The target is a DUF4406 domain-containing protein from Bacillota.

Target sequence: MRIYISGAITGTNDYMQRFLKAEETLKNDYSVVNPAVVCSMLPINFTHSEYMDVCLVLLEKCDSIYMLKGWETSKGANIELTYAKNRKMNILYEENEDER

Starting binder sequence: NLSSYDSYTVFKILKKAGVEGVSSNQLGIFAVQVASIVKELGIKSDELSPEDIVSLLRKFKDNAKNLRVPRSELREAIEEIVREKSQ

The two are predicted to dock like this:
């Protein structure tokens, strides 16, 4: 199964840490597509819209989506979740912080 | 390889080092770049120590926006360290 990590990026201080940690956790059971990693390798002069275009193509190639905590406030994550629901993808949610 | 660094491992090494003036997001971006090159070159953990990884961060932290270092520059720096250690 191929899983896409979705969550808040814009305006956050720790999104890379959260995406990298999620990827490491998911690697045991899934082939992970990490858009934060992919986007970090693209030219810095990409627009937000161009980054989103890349991310949606990556999401299209997955059968599952993993929603990081805090996704509700992210426009990008909400677009991705809506896409996943419309495509009837397998939807997983990150557990609450009290498990940490 | 047995001991290739992944991005999260590099991130933890860099965060533990406590280098001032670098945000958690910058550490993550840099860690991804380092791990990518290490994997491409087949570099094992005994060829590039945690201390070497921290030295790479110190070298680049002030001269690259958000620590998005041109890949060729980072690759050359990594290759130089490995080359020096292999005599």
């Amino acid at each position: 199964m191929r899983i896409y990590i979705s969550g808040a990026i814009t305006g956050t201080n720790d999104y890379m840490q959260r995406f990298l940690k999620a990827e490491e956790t998911l690697k045991n059971d899934y082939s992970v597509v990490n858009p934060a990693v992919v986007c970090s390798m693209l030219p810095i002069n990409f627009t937000h819209s161009e980054y989103m275009d890349v991310c949606l193509v990556l999401l299209e190639k997955c059968d599952s989506i993993y929603m990081l905590k805090g996704w509700e406030t992210s426009k990008g994550a909400n677009i991705e979740l809506t896409y996943a629901k419309n495509r009837k993808m397998n939807i997983l949610y990150e557990e609450n912080e009290d498990e940490r | 390889n047995l001991s290739s660094y992944d991005s999260y491992t590099v991130f933890k090494i860099l965060k533990k080092a406590g280098v001032e003036g670098v945000s958690s997001n910058q550490l993550g971006i840099f860690a991804v770049q380092v791990a990518s090159i290490v994997k491409e070159l087949g570099i094992k953990s005994d060829e590039l120590s945690p201390e070497d990884i921290v030295s790479l961060l110190r070298k680049f932290k002030d001269n690259a926006k958000n620590l998005r270092v041109p890949r060729s520059e980072l690759r050359e720096a990594i290759e130089e360290i490995v080359r020096e250690k292999s005599q």

Every structure and binding outcome here is a computational estimate, and none has been measured.

If Y8W is made in the binder's first helix, would you expect a stronger or a weaker binder?

Prediction: Stronger, and this variant becomes the reference. Y8 lies against the target's L20, K21 and E24. Tryptophan keeps those contacts and also reaches Q17, so its larger ring probably covers more of this target helix.

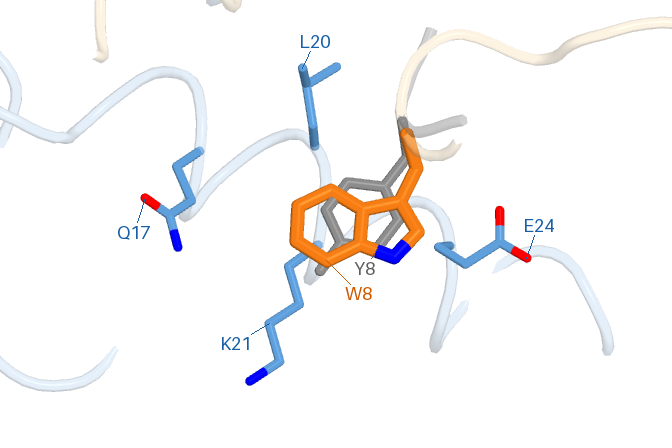
Y8W beside the target's Q17, L20, K21 and E24, with the old side chain in gray, the new in orange and target residues in blue. Throughout, dashed lines are the polar contacts of just the one model drawn; the text goes by what most predictions agree on, which may be fewer bonds.

Does predicted binding rise after N25E, in the binder's second helix?

Prediction: No, it falls sharply. N25 hydrogen bonds to the backbone of the target's T12, N13, Y15 and M16, where a loop enters a helix. With glutamate, the complex cannot be modelled reliably. Asparagine's amide both donates and accepts hydrogen bonds, while the longer, charged glutamate can only accept, which may explain the loss.

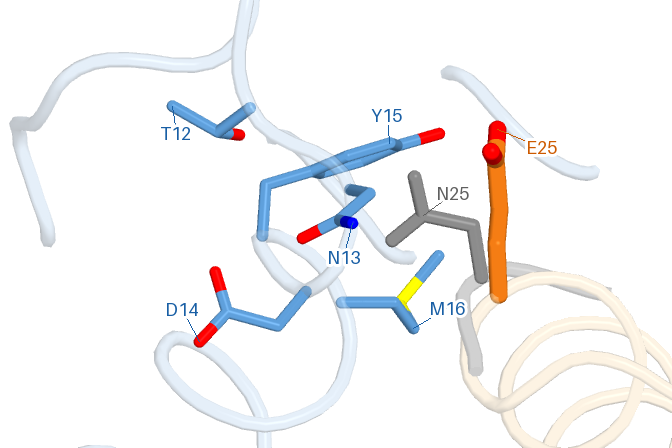
N25E with the target's T12 through M16.

Would you label the N25M variant a gain, a loss or neutral?

Prediction: A large loss. No dependable binding arrangement emerges. Methionine avoids the charge but cannot reproduce N25's hydrogen bonds to the target backbone, suggesting that charge is not the only problem.

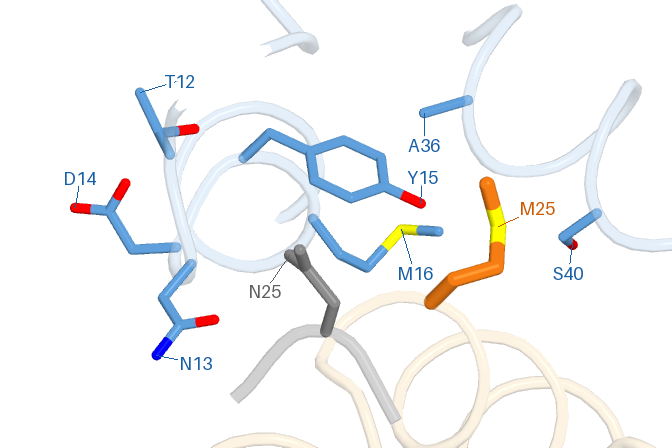
N25M with the target's T12 through M16, A36 and S40.

How would binding shift if the binder's first helix took on F11Y?

Prediction: It would likely weaken. F11 rests against the target's Q17, and with tyrosine the binder's placement becomes uncertain. The added hydroxyl may lack room or a partner, though no reliable structure shows this.

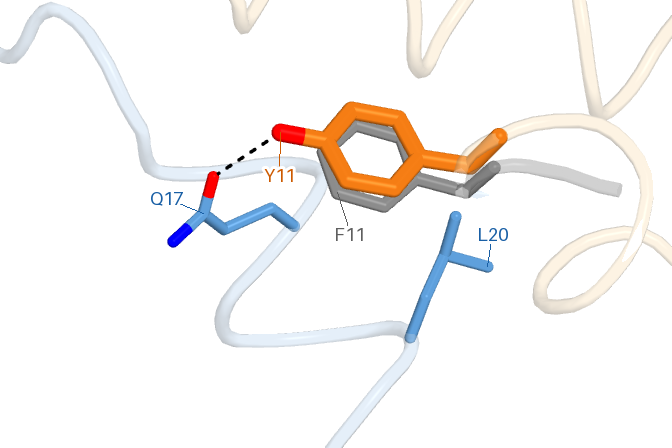
F11Y near the target's Q17 and L20.

What do you predict R68G, in a binder loop, does to complex formation?

Prediction: The complex is disfavoured. R68 leans on the target's S40 and hydrogen bonds to the backbone of L42. Glycine makes no lasting contact, so the binder seems to lose a hold on this second patch of the target.

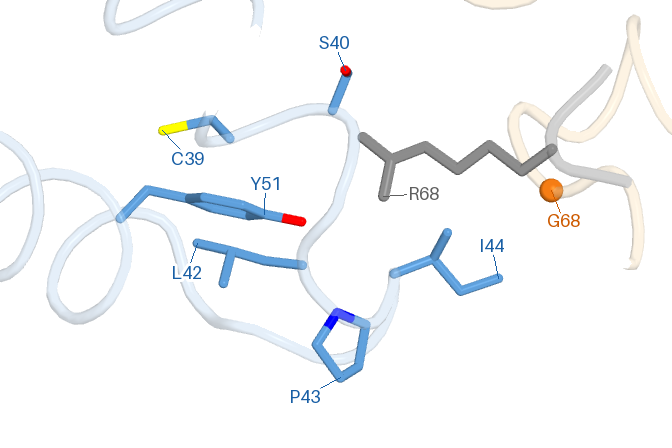
R68G with nearby target residues, including C39, S40, L42 and I44.

With N25L, does the binder become less sticky toward the target?

Prediction: Yes, far less sticky. Leucine resembles asparagine in shape but has no polar group to meet the target backbone, and the model finds no convincing complex. Shape alone appears insufficient at binder position 25.

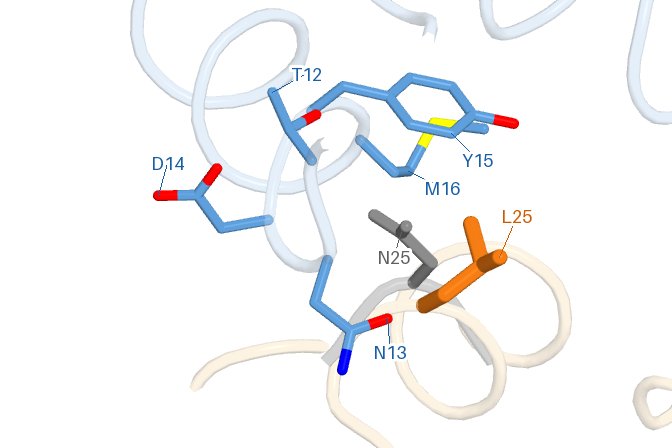
N25L with the target's T12 through M16.

If N66Y is made in a binder loop, would you expect stronger or weaker binding?

Prediction: Neither; it is comparable to the reference, which is kept. N66 only grazes the target's I44, and tyrosine finds no steady partner. There seems to be little here to gain or lose.

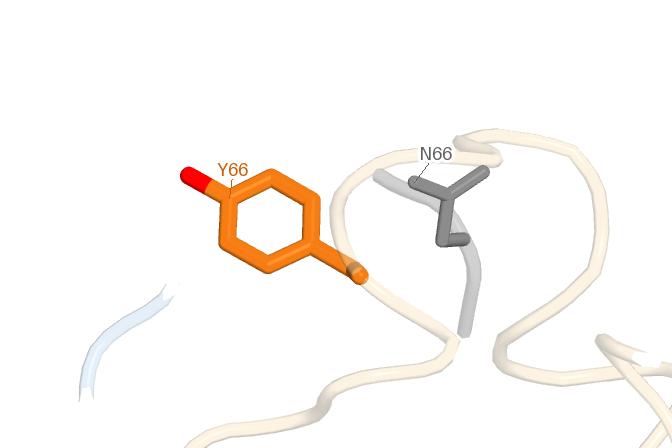
N66Y, with the old binder laid onto the new pose and no target residue close enough to draw.

Does predicted binding rise after F11V?

Prediction: No, it falls. Like phenylalanine, valine touches the target's Q17. The binder's S24 even gains contacts with the target's D14 and Q17, and N25 adds a backbone-to-backbone hydrogen bond with the target's N13. These contacts do not explain the decline, although valine offers less surface and is generally less suited to a helix.

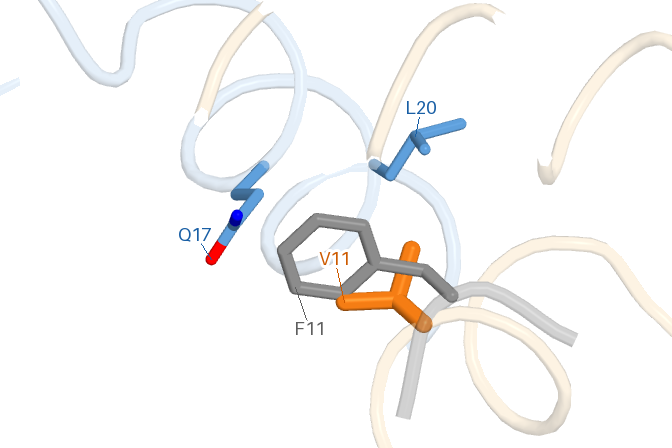
F11V near the target's Q17 and L20.

Is the N25H variant a gain, a loss or neutral?

Prediction: A large loss, with no trustworthy model of the complex. Histidine can donate and accept hydrogen bonds, but its ring is bulkier and spaces those groups differently. The target backbone around N13 and Y15 seems to need asparagine's geometry as well as its polarity.

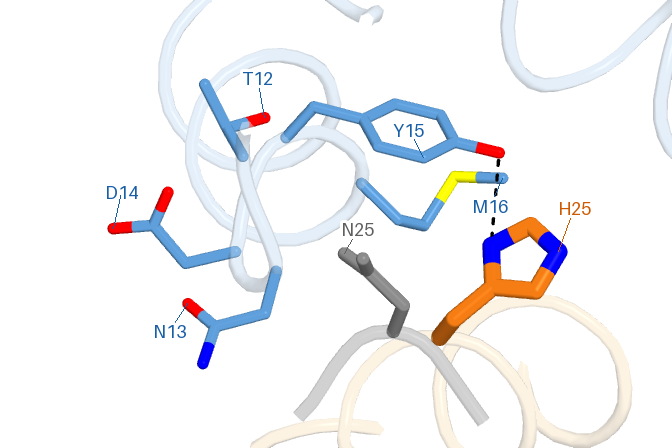
N25H with the target's T12 through M16.

How would binding shift with N25Q + S36H + R68K?

Prediction: It would likely weaken. The binder's placement is uncertain. Glutamine moves the amide of N25 one carbon farther out, and lysine lacks the broad hydrogen-bonding group that R68 presents to the target's L42. The binder's S36, in the second helix, has no regular contact to lose. No single replacement can be blamed.

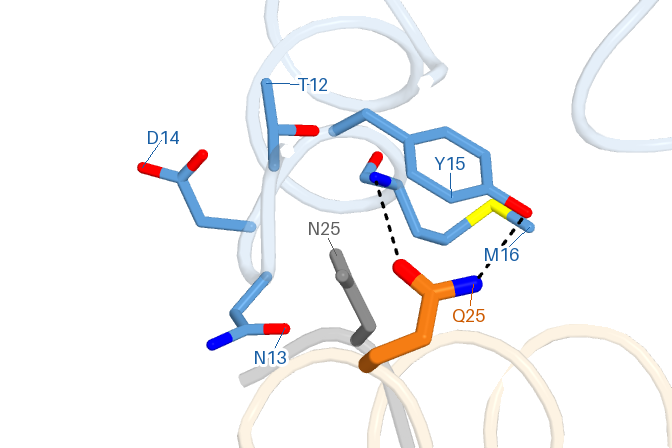
N25Q with the target's T12 through M16.

What do you predict S7R, in the binder's first helix, does to complex formation?

Prediction: The complex is strongly favoured, and this variant becomes the reference. S7 only brushes the target's L20. Arginine lays its long stem against L20 and V37 and forms a salt bridge with E23, apparently suiting a hydrophobic patch with an acidic rim. The target's L20 also gains contact with the binder's F11 while losing it with V32.

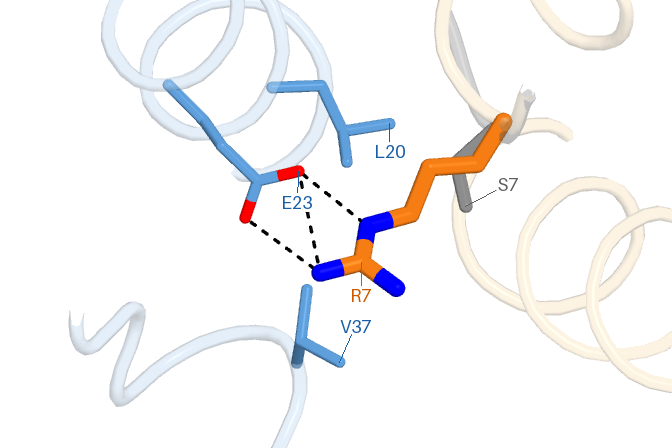
S7R with the target's L20, E23 and V37.

With D6S + L14V + S24T, does the binder become less sticky?

Prediction: No, it becomes stickier, and all three replacements enter the reference. D6, in a binder loop, forms a salt bridge with the target's K27 but sits near the like-charged E24. Serine gives up the bridge and hydrogen bonds to E24, plausibly relieving repulsion. Position 14, in the first helix, has no steady target contact before or after. In the second helix, T24 settles against the target's D14 and Q17, which S24 only skims.

Elsewhere, the binder's R7 nestles against the target's E23, and R68 trades its packing against S40 for a hydrogen bond to that residue's backbone. This variant alone cannot apportion the credit.

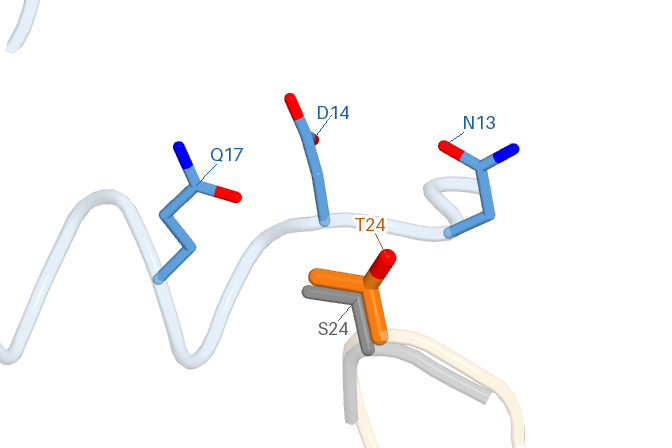
S24T with the target's N13, D14 and Q17.

If R7F is made, would you expect a stronger or a weaker binder?

Prediction: Much weaker. R7 touches the target's L20, E23 and V37, whereas phenylalanine yields no reliable complex. A ring might suit the hydrophobic residues, but it cannot pair with the charge of E23 and may be too rigid to fit.

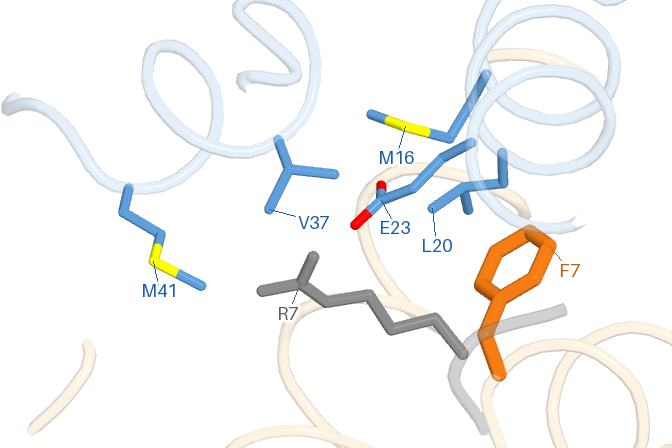
R7F with the target's M16, L20, E23, V37 and M41.

Does predicted binding rise after T24S?

Prediction: No, it stays about flat, and the reference keeps T24. Serine loosens the contact with the target's D14 and Q17 at no evident cost. This reversal suggests that the earlier combined gain owes more to D6S or L14V, which remain unseparated.

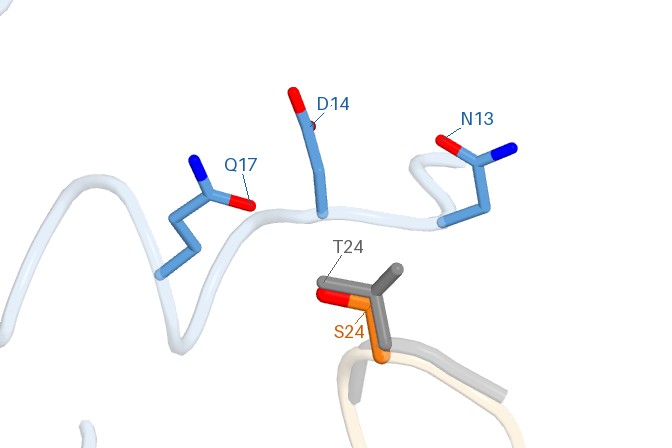
T24S with the target's N13, D14 and Q17.

Would you label R7M + G28K + R68Q a gain, a loss or neutral?

Prediction: A large loss, with no credible arrangement of the two proteins. Methionine cannot form R7's salt bridge with the target's E23, and glutamine may not reach the S40 and L42 backbone as R68 does. G28, in the binder's second helix, lightly touches the target's M16 and L20, so lysine could crowd them. Any of these might contribute.

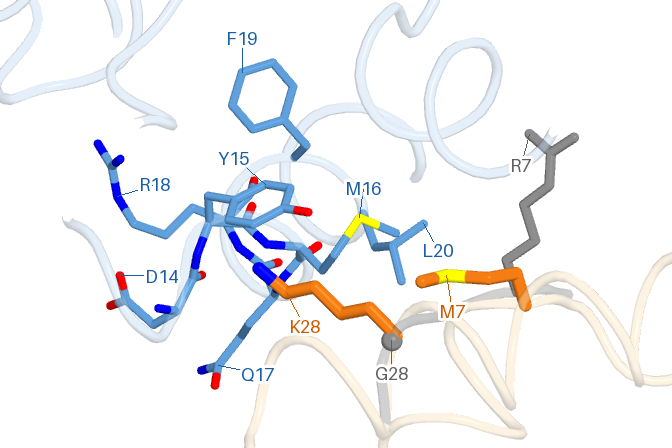
R7M and G28K with the target's D14 through L20, the variant laid onto the earlier design's pose.

How would binding shift if the binder took on R68L?

Prediction: It would likely weaken. R68 hydrogen bonds to the backbone of the target's S40 and L42, while leucine makes only glancing contact with S40. Together with the glycine result, this suggests that the site rewards a long hydrogen-bond donor more than bulk.

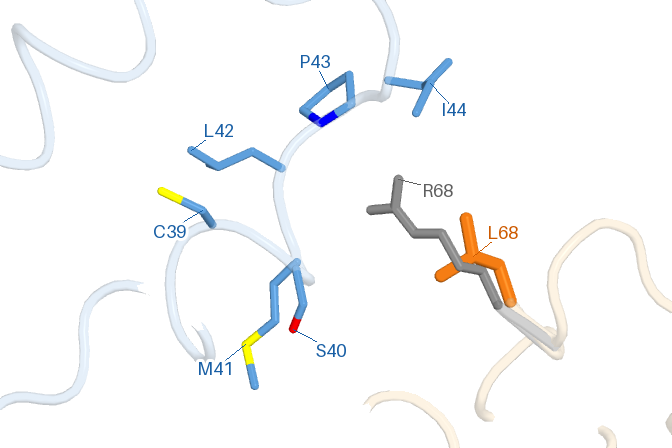
R68L with the target's C39 through I44.

What do you predict R7Y + N25K + V32A does to complex formation?

Prediction: The complex is strongly disfavoured and cannot be modelled with confidence. Tyrosine removes the charge facing the target's E23, and lysine removes the amide facing the T12 to M16 backbone. Alanine shortens V32, which sits in the binder's second helix against the target's L20 and V37. The separate cost of each replacement is unknown.

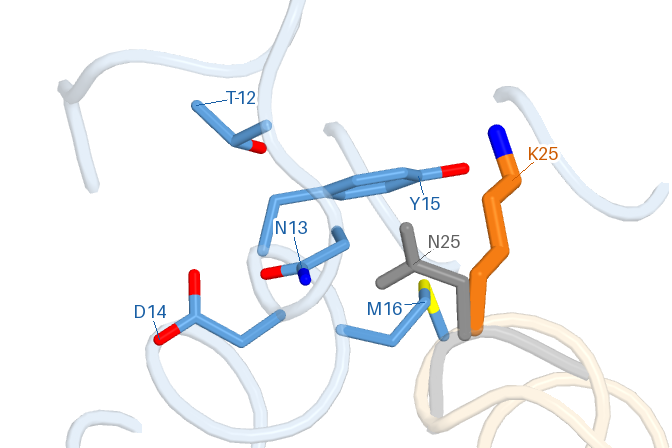
N25K with the target's T12 through M16, the variant laid onto the earlier design's pose.

With S6K + W8F + N25F, does the binder become less sticky?

Prediction: Yes, far less sticky. No dependable complex appears. The variant replaces the serine that bonds to the target's E24, shrinks the ring lying along Q17 to E24, and removes the amide of N25. Given the single replacements at position 25, N25F could be enough, so little can be concluded about the other two.

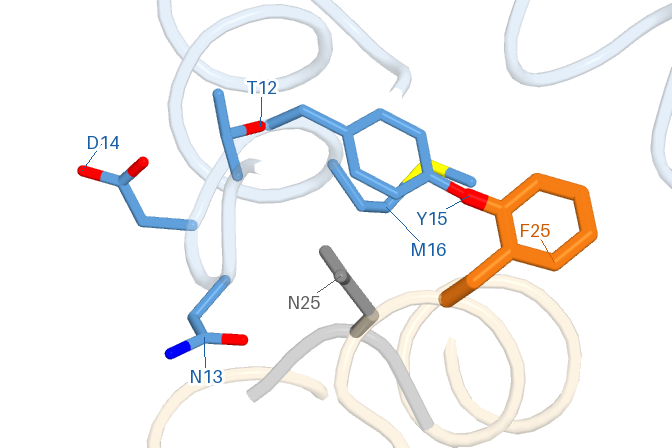
N25F with the target's T12 through M16.

If T24L is made, would you expect stronger or weaker binding?

Prediction: Neither; it is comparable to the reference, which is kept. Leucine retains threonine's contact with the target's D14 but loses Q17, which instead hydrogen bonds to the binder's K15. Position 24 appears to tolerate both small polar and larger hydrophobic side chains.

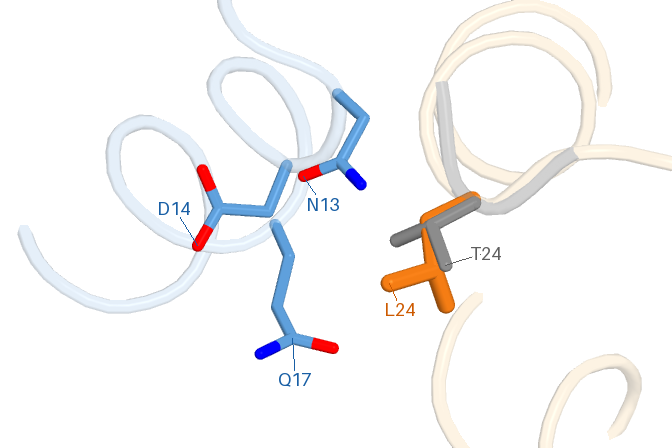
T24L with the target's N13, D14 and Q17.

The best design overall carries D6S + S7R + Y8W + L14V + S24T. It is predicted to bind far better than the start, and its interface is modelled with confidence.

Final binder sequence: NLSSYSRWTVFKIVKKAGVEGVSTNQLGIFAVQVASIVKELGIKSDELSPEDIVSLLRKFKDNAKNLRVPRSELREAIEEIVREKSQ

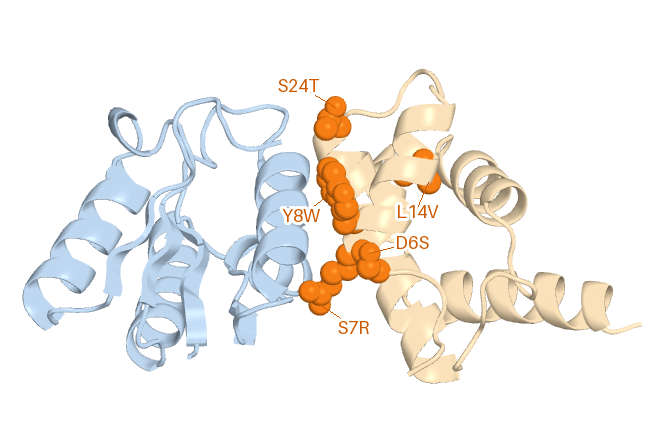
The final complex, with the target in pale blue, the binder in pale orange and the side chains that differ from the start as orange spheres.

What, then, does this target want? The predictions favour asparagine at binder position 25, bonded to the backbone of the target's T12, N13, Y15 and M16. They favour arginine at 7, spanning the target's L20 and V37 and pairing with E23, and arginine at 68, reaching the backbone of S40 and L42. Around the target's L20, they favour tryptophan at 8 and phenylalanine at 11. The binder's V32 also sits there, though it is never tested alone.

More tentatively, the predictions favour a small neutral hydrogen-bonding residue at 6 over an acid beside the target's E24. Binder positions 24 and 66 accept the replacements tried with little change. The changes they weigh against are replacing N25, putting phenylalanine at 7, putting tyrosine or valine at 11, and exchanging R68 for glycine or leucine.